# Editing a nanobody against a KfrA domain protein

The starting design is a 125-residue nanobody, and the predictions cannot settle on how it sits against its target, the KfrA N-terminal DNA-binding domain-containing protein from Microvirga vignae. Every structure and outcome here is computed rather than measured. Residues are numbered sequentially along each chain, without an antibody numbering scheme.

Target: MQPSDPFPLERCSSRLRSAILAEFQGRHPTLQEVASIPPRRWLTAPGVGQTLLTELEAIIRDHQGWTKSDVPATSTDAALVERIEQLQRDLERLRRELRSVIDSIRRKQSEPDISDQDSLQGGEG

Starting nanobody: QVQLVESGGGSVQAGGSLRLSCAASGTTFSLYAMGWFRQAPGKEREGVAALEIRDGDTYYADSVKGRFTVSLDNAKNTVYLQMNSLKPEDTALYYCAAGTEKYFFLVLPQYYDYWGQGTQVTVSA

Predicted starting complex, target first:
């Protein structure tokens, strides 16, 4: 089926057909027009919950020549955990860097004269 | 902003295998989906396979189901396309694409925000 073909409303349950027609003000939309509205936006439409969304997804899938695999990609949960852990490490590094900058600023505020180097110690006098 | 770099293309005889890689860099945290597309000379670009990063769900064009497998390596931010049992009609320039929004049609290129340069796959009879 081509994206420009009419959406197969005859395959829809009555509730889904009504929701689709309402979205397009009674006009028969194309497959591409229906599919261009993301799932999360369909869920904001009146009467469209997860059950209807699942039906819509199945109809679209049947007519695009693509098949959802029953076998998920490997390591997806582990991937998410790993990305989260990397972000946590980055945040901790940034926190340490900010703390270092803050401490440096506070140290300079405690030095009273224009000679920041305190030359210091050199003052051992 | 996301950058995608494909590799792994080449020439192989019918019945052979190739593994394409797509390394993603930049703000990859924002990505929802990655997909593989191909374009043969004189043809329109068509979707081949796609992966939803968060859920791990995978989708395949009917013409490649059972022969191609998409997978994700989170440590490397890299998506792979394992292509087995290659046929001359699989000859095409293969593109990696990434998007920041879930759409019903992972097969349509207009739903993807970022694209690689393409890597050539040539299958000899």
């Amino acid at each position: 089926m081509q994206p420009s073909d009419p959406f197969p409303l005859e395959r829809c349950s009555s509730r889904l057909r009504s929701a689709i027609l309402a979205e397009f003000q009674g006009r028969h939309p194309t497959l591409q027009e229906v599919a261009s509205i993301p799932p999360r936006r369909w869920l904001t439409a009146p009467g469209v919950g997860q059950t209807l969304l699942t039906e819509l997804e199945a109809i679209i899938r049947d007519h695009q020549g693509w098949t959802k695999s029953d076998v998920p990609a490997t390591s997806t949960d582990a991937a998410l955990v790993e990305r989260i852990e990397q972000l946590q490490r980055d945040l901790e590094r940034l926190r340490r860097e900010l703390r270092s900058v803050i401490d440096s600023i506070r140290r300079k505020q405690s030095e009273p004269d224009i000679s920041d180097q305190d030359s210091l110690q050199g003052g051992e006098g | 902003q996301v950058q995608l770099v494909e590799s792994g293309g080449g020439s192989v005889q019918a019945g052979g295998s190739l593994r394409l890689s797509c390394a993603a860099s930049g703000t990859t945290f924002s990505l929802y989906a990655m997909g593989w597309f191909r374009q043969a000379p004189g043809k329109e670009r068509e979707g081949v396979a796609a992966l939803e990063i968060r859920d791990g769900d995978t989708y395949y064009a009917d013409s490649v189901k059972g022969r191609f497998t998409v997978s994700l390596d989170n440590a490397k931010n890299t998506v792979y396309l394992q292509m087995n049992s290659l046929k001359p009609e699989d000859t095409a320039l293969y593109y990696c694409a990434a998007g920041t929004e879930k759409y019903f049609f992972l097969v349509l290129p207009q739903y993807y925000d970022y694209w690689g340069q393409g890597t050539q796959v040539t299958v000899s009879a």

Each trial edits the baseline, the best design so far. All edits are in the nanobody.

Trial 1. What does F29E/D57Q do in CDR1 and CDR2? Result: the pair is predicted to be tolerated. Q57 rests against target K68 and hydrogen-bonds to the backbone of S69, while E29 finds no consistent partner. These contacts bring no overall gain, and the baseline stands.

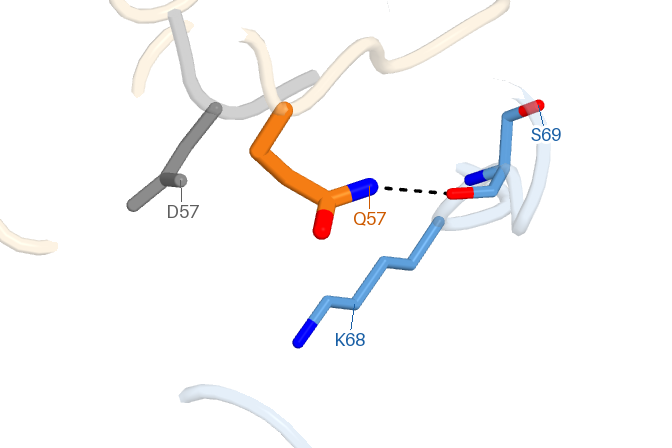
D57Q near target K68 and S69, with the old side chain in gray, the new one in orange and target residues in blue. Here and below, any dashes link polar atoms that lie close in one sampled model; the text follows the consensus of the predictions, so the two can differ.

Trial 2. How does K102Y fare in CDR3? Result: it is predicted to be tolerated, with no real change. The new ring lies against target P39 and its hydroxyl hydrogen-bonds to R61. The contacts do not explain the lack of benefit, and the edit is set aside.

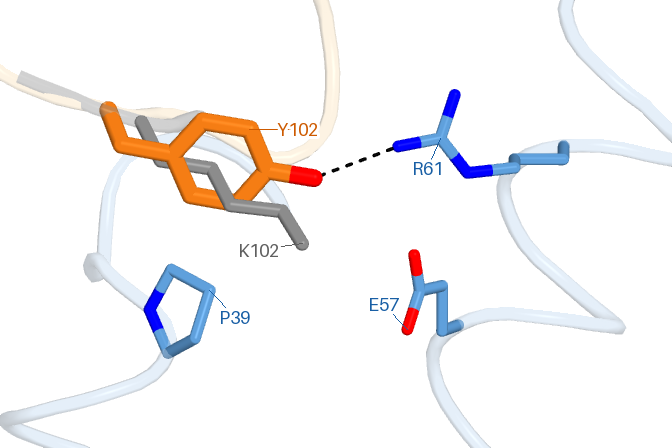
K102Y with target P39, E57 and R61.

Trial 3. What about D57S/Y111N, in CDR2 and CDR3? Result: together they are predicted to be advantageous. The nanobody now settles into a defined position, with S57 grazing target K68 and N111 brushing A35 and S36. Shedding a charge or a bulky ring may ease the fit, but this trial cannot separate the two. Both enter the baseline.

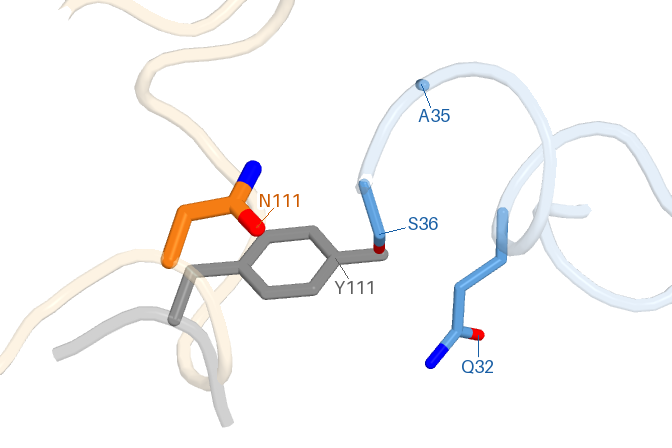
Y111N with target Q32, A35 and S36.

Trial 4. What happens with S57A/E101T? Result: this combination is predicted to be tolerated. A57 skims target K68 as serine did. In CDR3, T101 keeps the glutamate's contact with target P38 but gives up its salt bridge to R40. Meanwhile nanobody T58 gains a hydrogen bond to the backbone of target V71, which may compensate. Neither edit is kept.

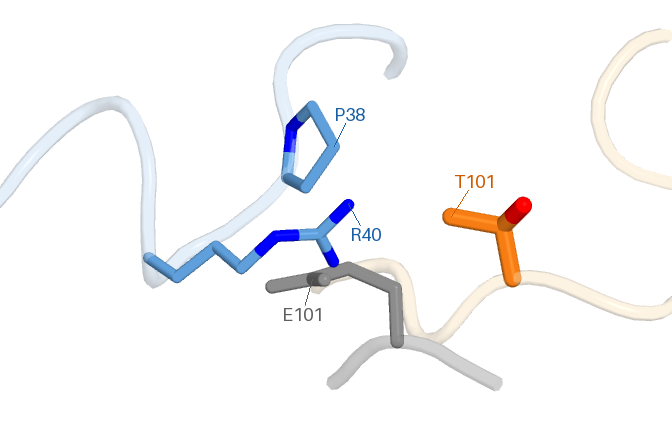
E101T with target P38 and R40.

Trial 5. How does K102Y behave on the current baseline? Result: this time it is predicted to be advantageous. The lysine only grazed target P38 and P39, whereas the tyrosine leans on P39 and hydrogen-bonds to R61. Nanobody Y103 also picks up target I37, although F104 leaves A35 and W42. Tyrosine plausibly suits this spot by offering proline a flat face and removing a positive charge near arginine. Given trial 2, the benefit seems to depend on the earlier edits. Y102 is carried forward.

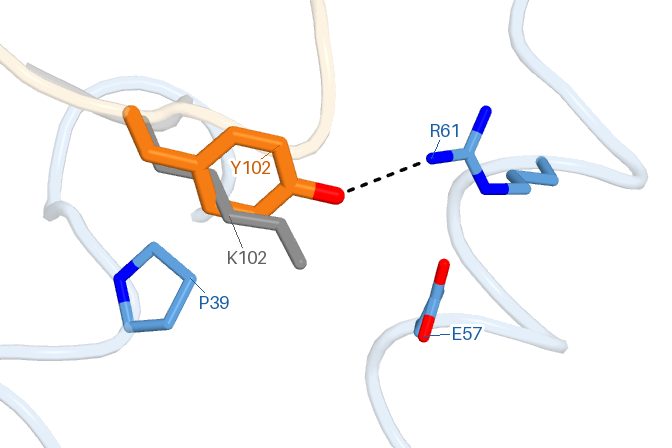
K102Y with target P39, E57 and R61, the old binder laid onto the new pose.

Trial 6. What is the effect of N111G? Result: the edit is predicted to be severely damaging. Asparagine touched target A35 and S36 only lightly, yet with glycine the nanobody has no reliable placement. Such faint contacts hardly explain the loss, so N111 may also help shape CDR3. It stays.

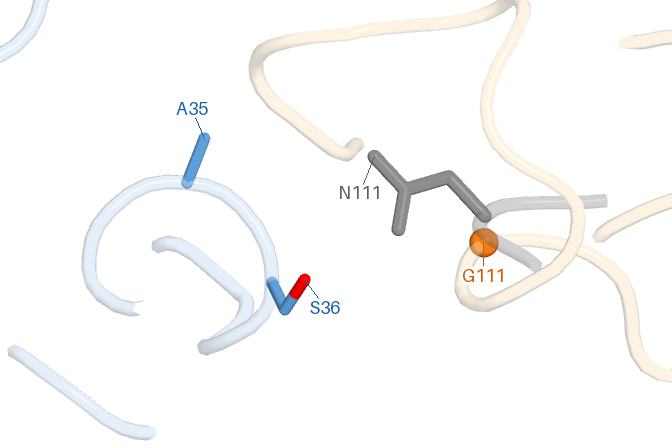
N111G with target A35 and S36.

Trial 7. How does CDR3 respond to E101W/L106M? Result: the pair is predicted to be highly damaging, and is dropped. E101 lay against target P38 and paired with R40, while L106 skimmed Q64 and W66. Afterward, no dependable binding position emerges. Since threonine was accepted at 101, tryptophan's bulk is a likelier problem than the lost charge alone, though M106 could contribute.

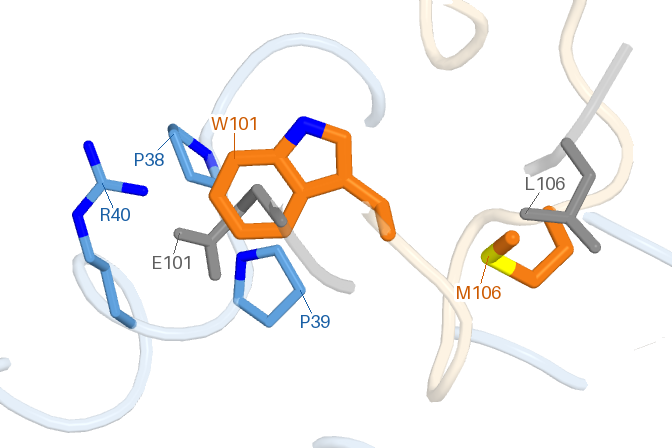
E101W/L106M with target P38, P39 and R40.

Trial 8. What does F104Y, one added hydroxyl, do? Result: it is predicted to be damaging. Phenylalanine nestles among target P39, L53, L56, E57 and I60, and tyrosine keeps these neighbors except for the leucines. Nanobody L106 gains contact with target W66 and a backbone hydrogen bond to Q64, without making up the difference. This largely hydrophobic pocket appears to disfavor a polar tip, so F104 remains.

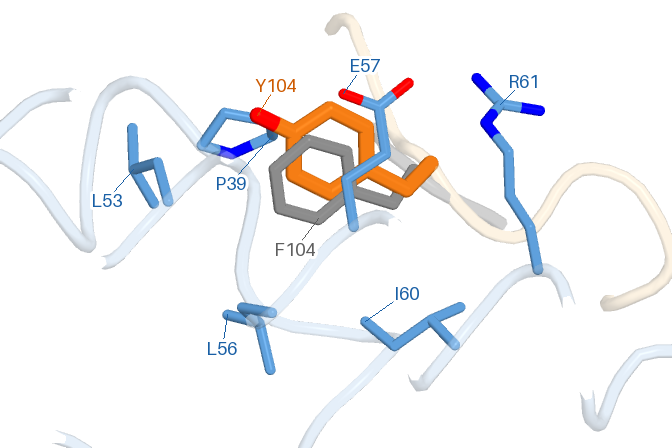
F104Y with target P39, L53, L56, E57, I60 and R61.

Trial 9. What comes of Y102P/L106V? Result: the prediction is that these edits are very damaging, and the baseline holds. The complex becomes uncertain. Proline cannot reproduce tyrosine's hydrogen bond to target R61 or its broad face against P39, and it restricts the backbone. Valine shortens a side chain that only just reached target Q64 and W66. Either could be responsible.

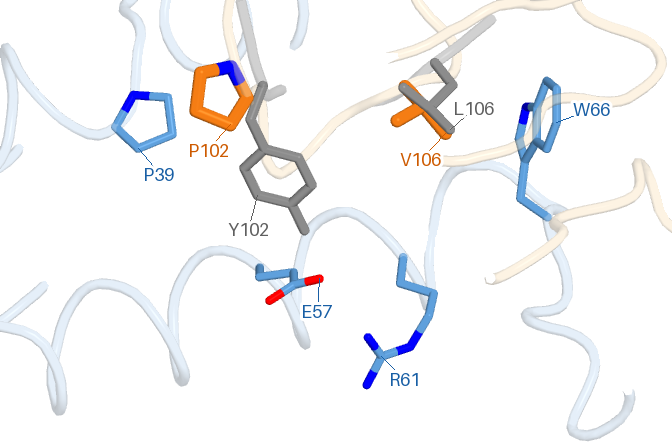
Y102P/L106V with target P39, E57, R61 and W66.

Trial 10. How about F104Y/L108F? Result: this pair is predicted to be damaging and is not kept. In the baseline, F104 occupies its pocket and L108 rests on target Q32 and A35, but the variant has no settled position. F104Y was already unfavorable alone, so the part played by the larger residue at 108 is unclear.

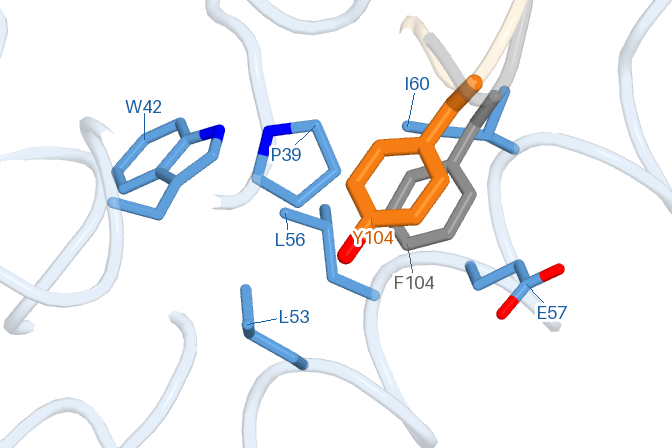
F104Y with target P39, W42, L53, L56, E57 and I60.

Trial 11. What follows from F104K? Result: lysine here is predicted to be severely damaging. The ring that met target P39, L53, L56, E57 and I60 is gone, and no trustworthy placement remains. Even with E57 nearby, burying a charge among these nonpolar residues is probably costly, consistent with the milder penalty for tyrosine. The edit is discarded.

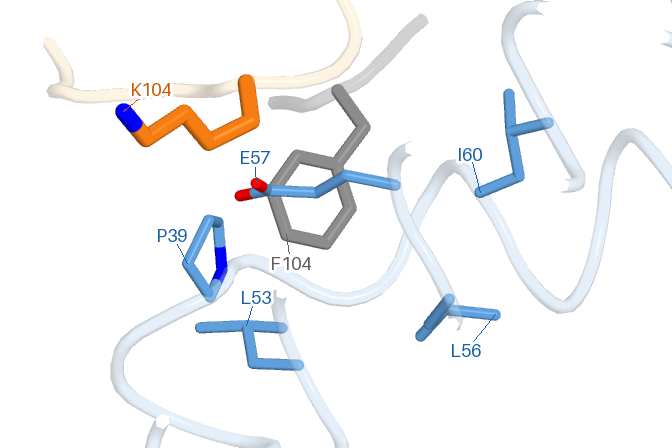
F104K with target P39, L53, L56, E57 and I60.

Trial 12. What does Y59M/E101K do? Result: the combination is predicted to be damaging, so the baseline is unchanged. Y59, in CDR2, hydrogen-bonded to target R61 and lay along W66 and K68. Methionine lacks its ring and hydroxyl, while K101 replaces the partner of target R40 with a like charge. The binding position becomes uncertain, and either edit could explain that.

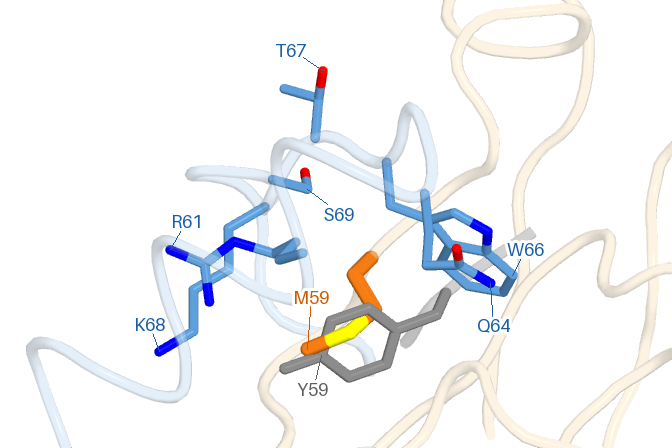
Y59M with target R61, Q64, W66, T67, K68 and S69.

Trial 13. How does Y59F/L108Y compare? Result: these edits are predicted to be damaging and are left behind. F59 still sits against target W66 and K68 but cannot hydrogen-bond to R61. Y108 keeps target Q32 and trades A35 for P3, while nanobody F104 regains target W42. The missing hydroxyl would fit both replacements at 59, but neither was tested alone.

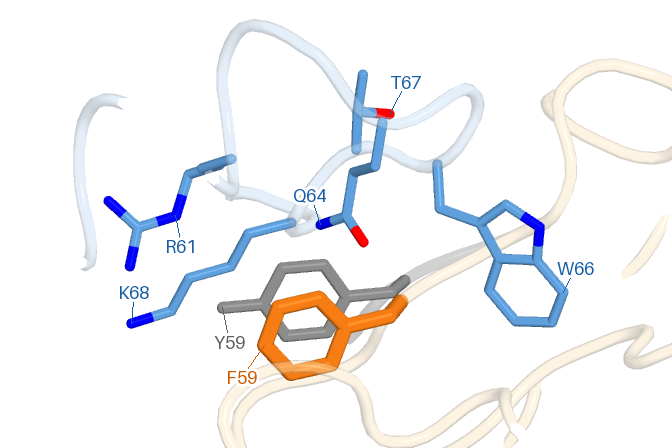
Y59F with target R61, Q64, W66, T67 and K68.

Trial 14. What is the outcome of S57T/E101Y? Result: a strongly damaging effect is predicted, and neither edit is adopted. S57 only brushed target K68 and P72, whereas E101 engaged P38 and R40. The variant cannot be placed reliably. The echo of trial 7 suggests that large rings fit poorly at 101, although T57 cannot be cleared.

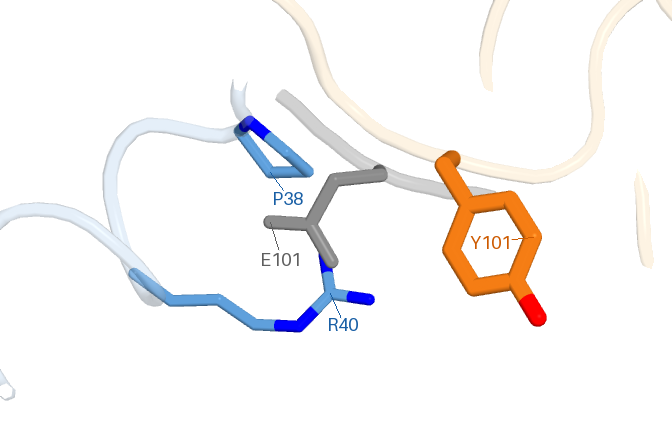
E101Y with target P38 and R40.

Trial 15. What if N111Y restores the original residue? Result: the reversal is predicted to be damaging. Where asparagine grazed target A35 and S36, tyrosine presses on S36 and hydrogen-bonds to it, backbone included. Nanobody F104 also regains target A35 and W42. However, nanobody Y103 loses target I37, and Q110 loses its hydrogen bond to S36. The ring seems to gain contacts at its neighbors' expense, so N111 is retained.

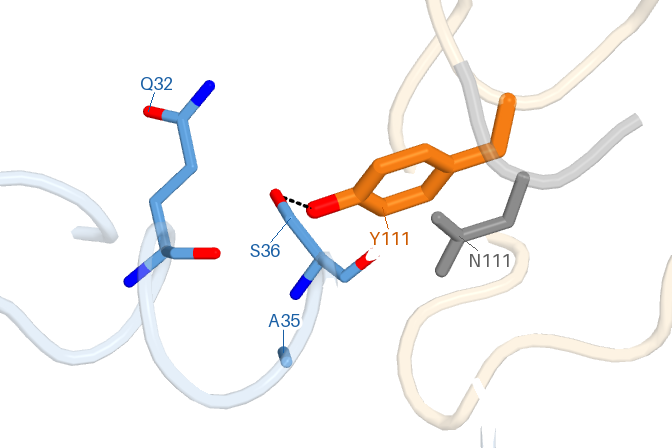
N111Y with target Q32, A35 and S36.

Trial 16. How does Y103H fare in CDR3? Result: histidine is predicted to be damaging. Tyrosine spreads across target S36, I37 and P38, and its replacement leaves the nanobody's position in doubt. A smaller, more polar ring probably covers this stretch less well. Y103 stays.

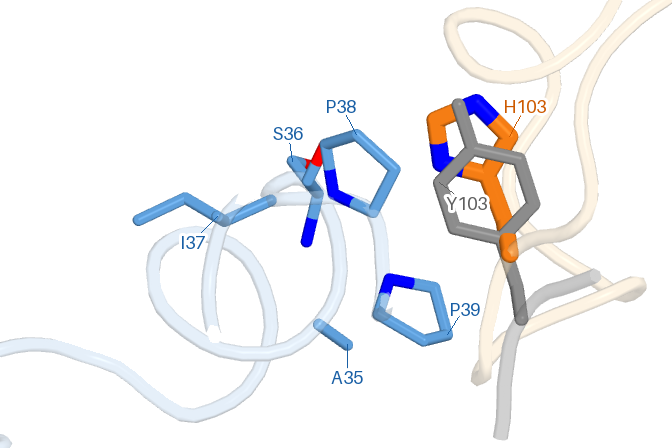
Y103H with target A35, S36, I37, P38 and P39.

Trial 17. What does V107G do to CDR3? Result: it is predicted to be strongly advantageous and joins the baseline. Valine sat against target W66, which glycine only skims, and nanobody F105 loses target I60. The contacts alone do not explain the gain. Glycine may relieve crowding or permit a backbone turn that seats the loop better.

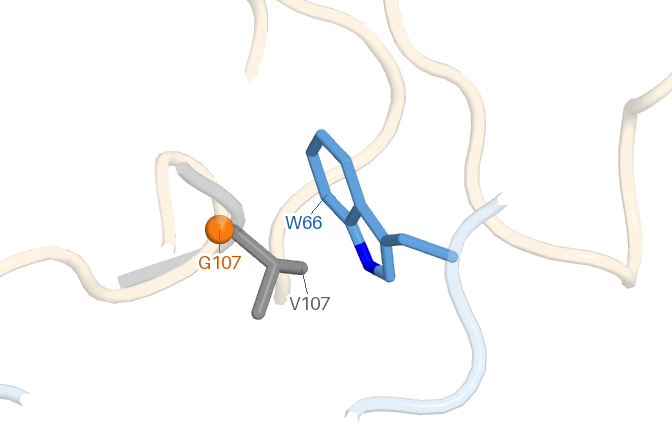
V107G with target W66.

The best design overall carries D57S/K102Y/V107G/Y111N. It has a confidently modelled interface and is predicted to bind far better than the start.

Final nanobody: QVQLVESGGGSVQAGGSLRLSCAASGTTFSLYAMGWFRQAPGKEREGVAALEIRDGSTYYADSVKGRFTVSLDNAKNTVYLQMNSLKPEDTALYYCAAGTEYYFFLGLPQNYDYWGQGTQVTVSA

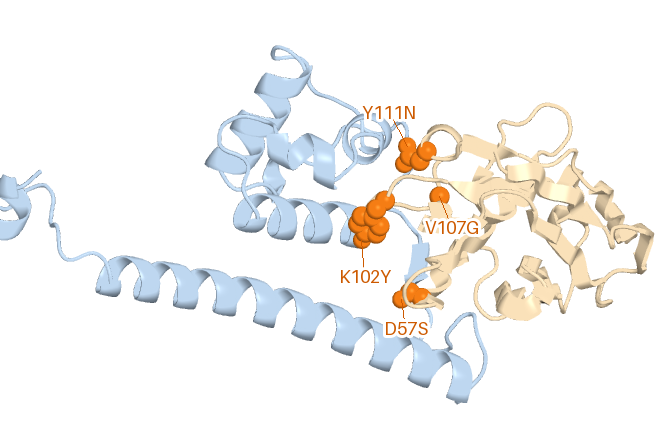
The whole final complex, with the target in pale blue, the binder in pale orange and side chains that differ from the start as orange spheres.

## What this target wants

The predictions favor an aromatic CDR3 centered on F104, whose nonpolar ring fills the pocket of target P39, L53, L56, E57 and I60. Beside it, tyrosine suits 102, reaching target P39 and R61, and 103, covering S36 through P38. Nanobody F105 meets target A35, Q64 and W66, and L108 meets P3, Q32 and A35.

Around that core, the favored residues are glycine at 107 and asparagine at 111, which in the final model hydrogen-bonds to target S36 and the backbone of A35. E101 forms a salt bridge with target R40, though threonine was tolerated in one pairing.

CDR2 and the adjoining framework supply a second surface. Nanobody Y59 lies against target R61, W66 and K68, while G56, T58, Y60 and D62 form backbone hydrogen bonds with target A73, S69, T67 and G65, respectively. Serine or alanine appears acceptable at 57.

The predictions argue against a hydroxyl or positive charge at 104, histidine at 103, and glycine or tyrosine at 111. More tentatively, because the evidence comes from paired edits, they discourage large rings or lysine at 101, proline at 102, aromatics at 108, and replacing Y59 or L106.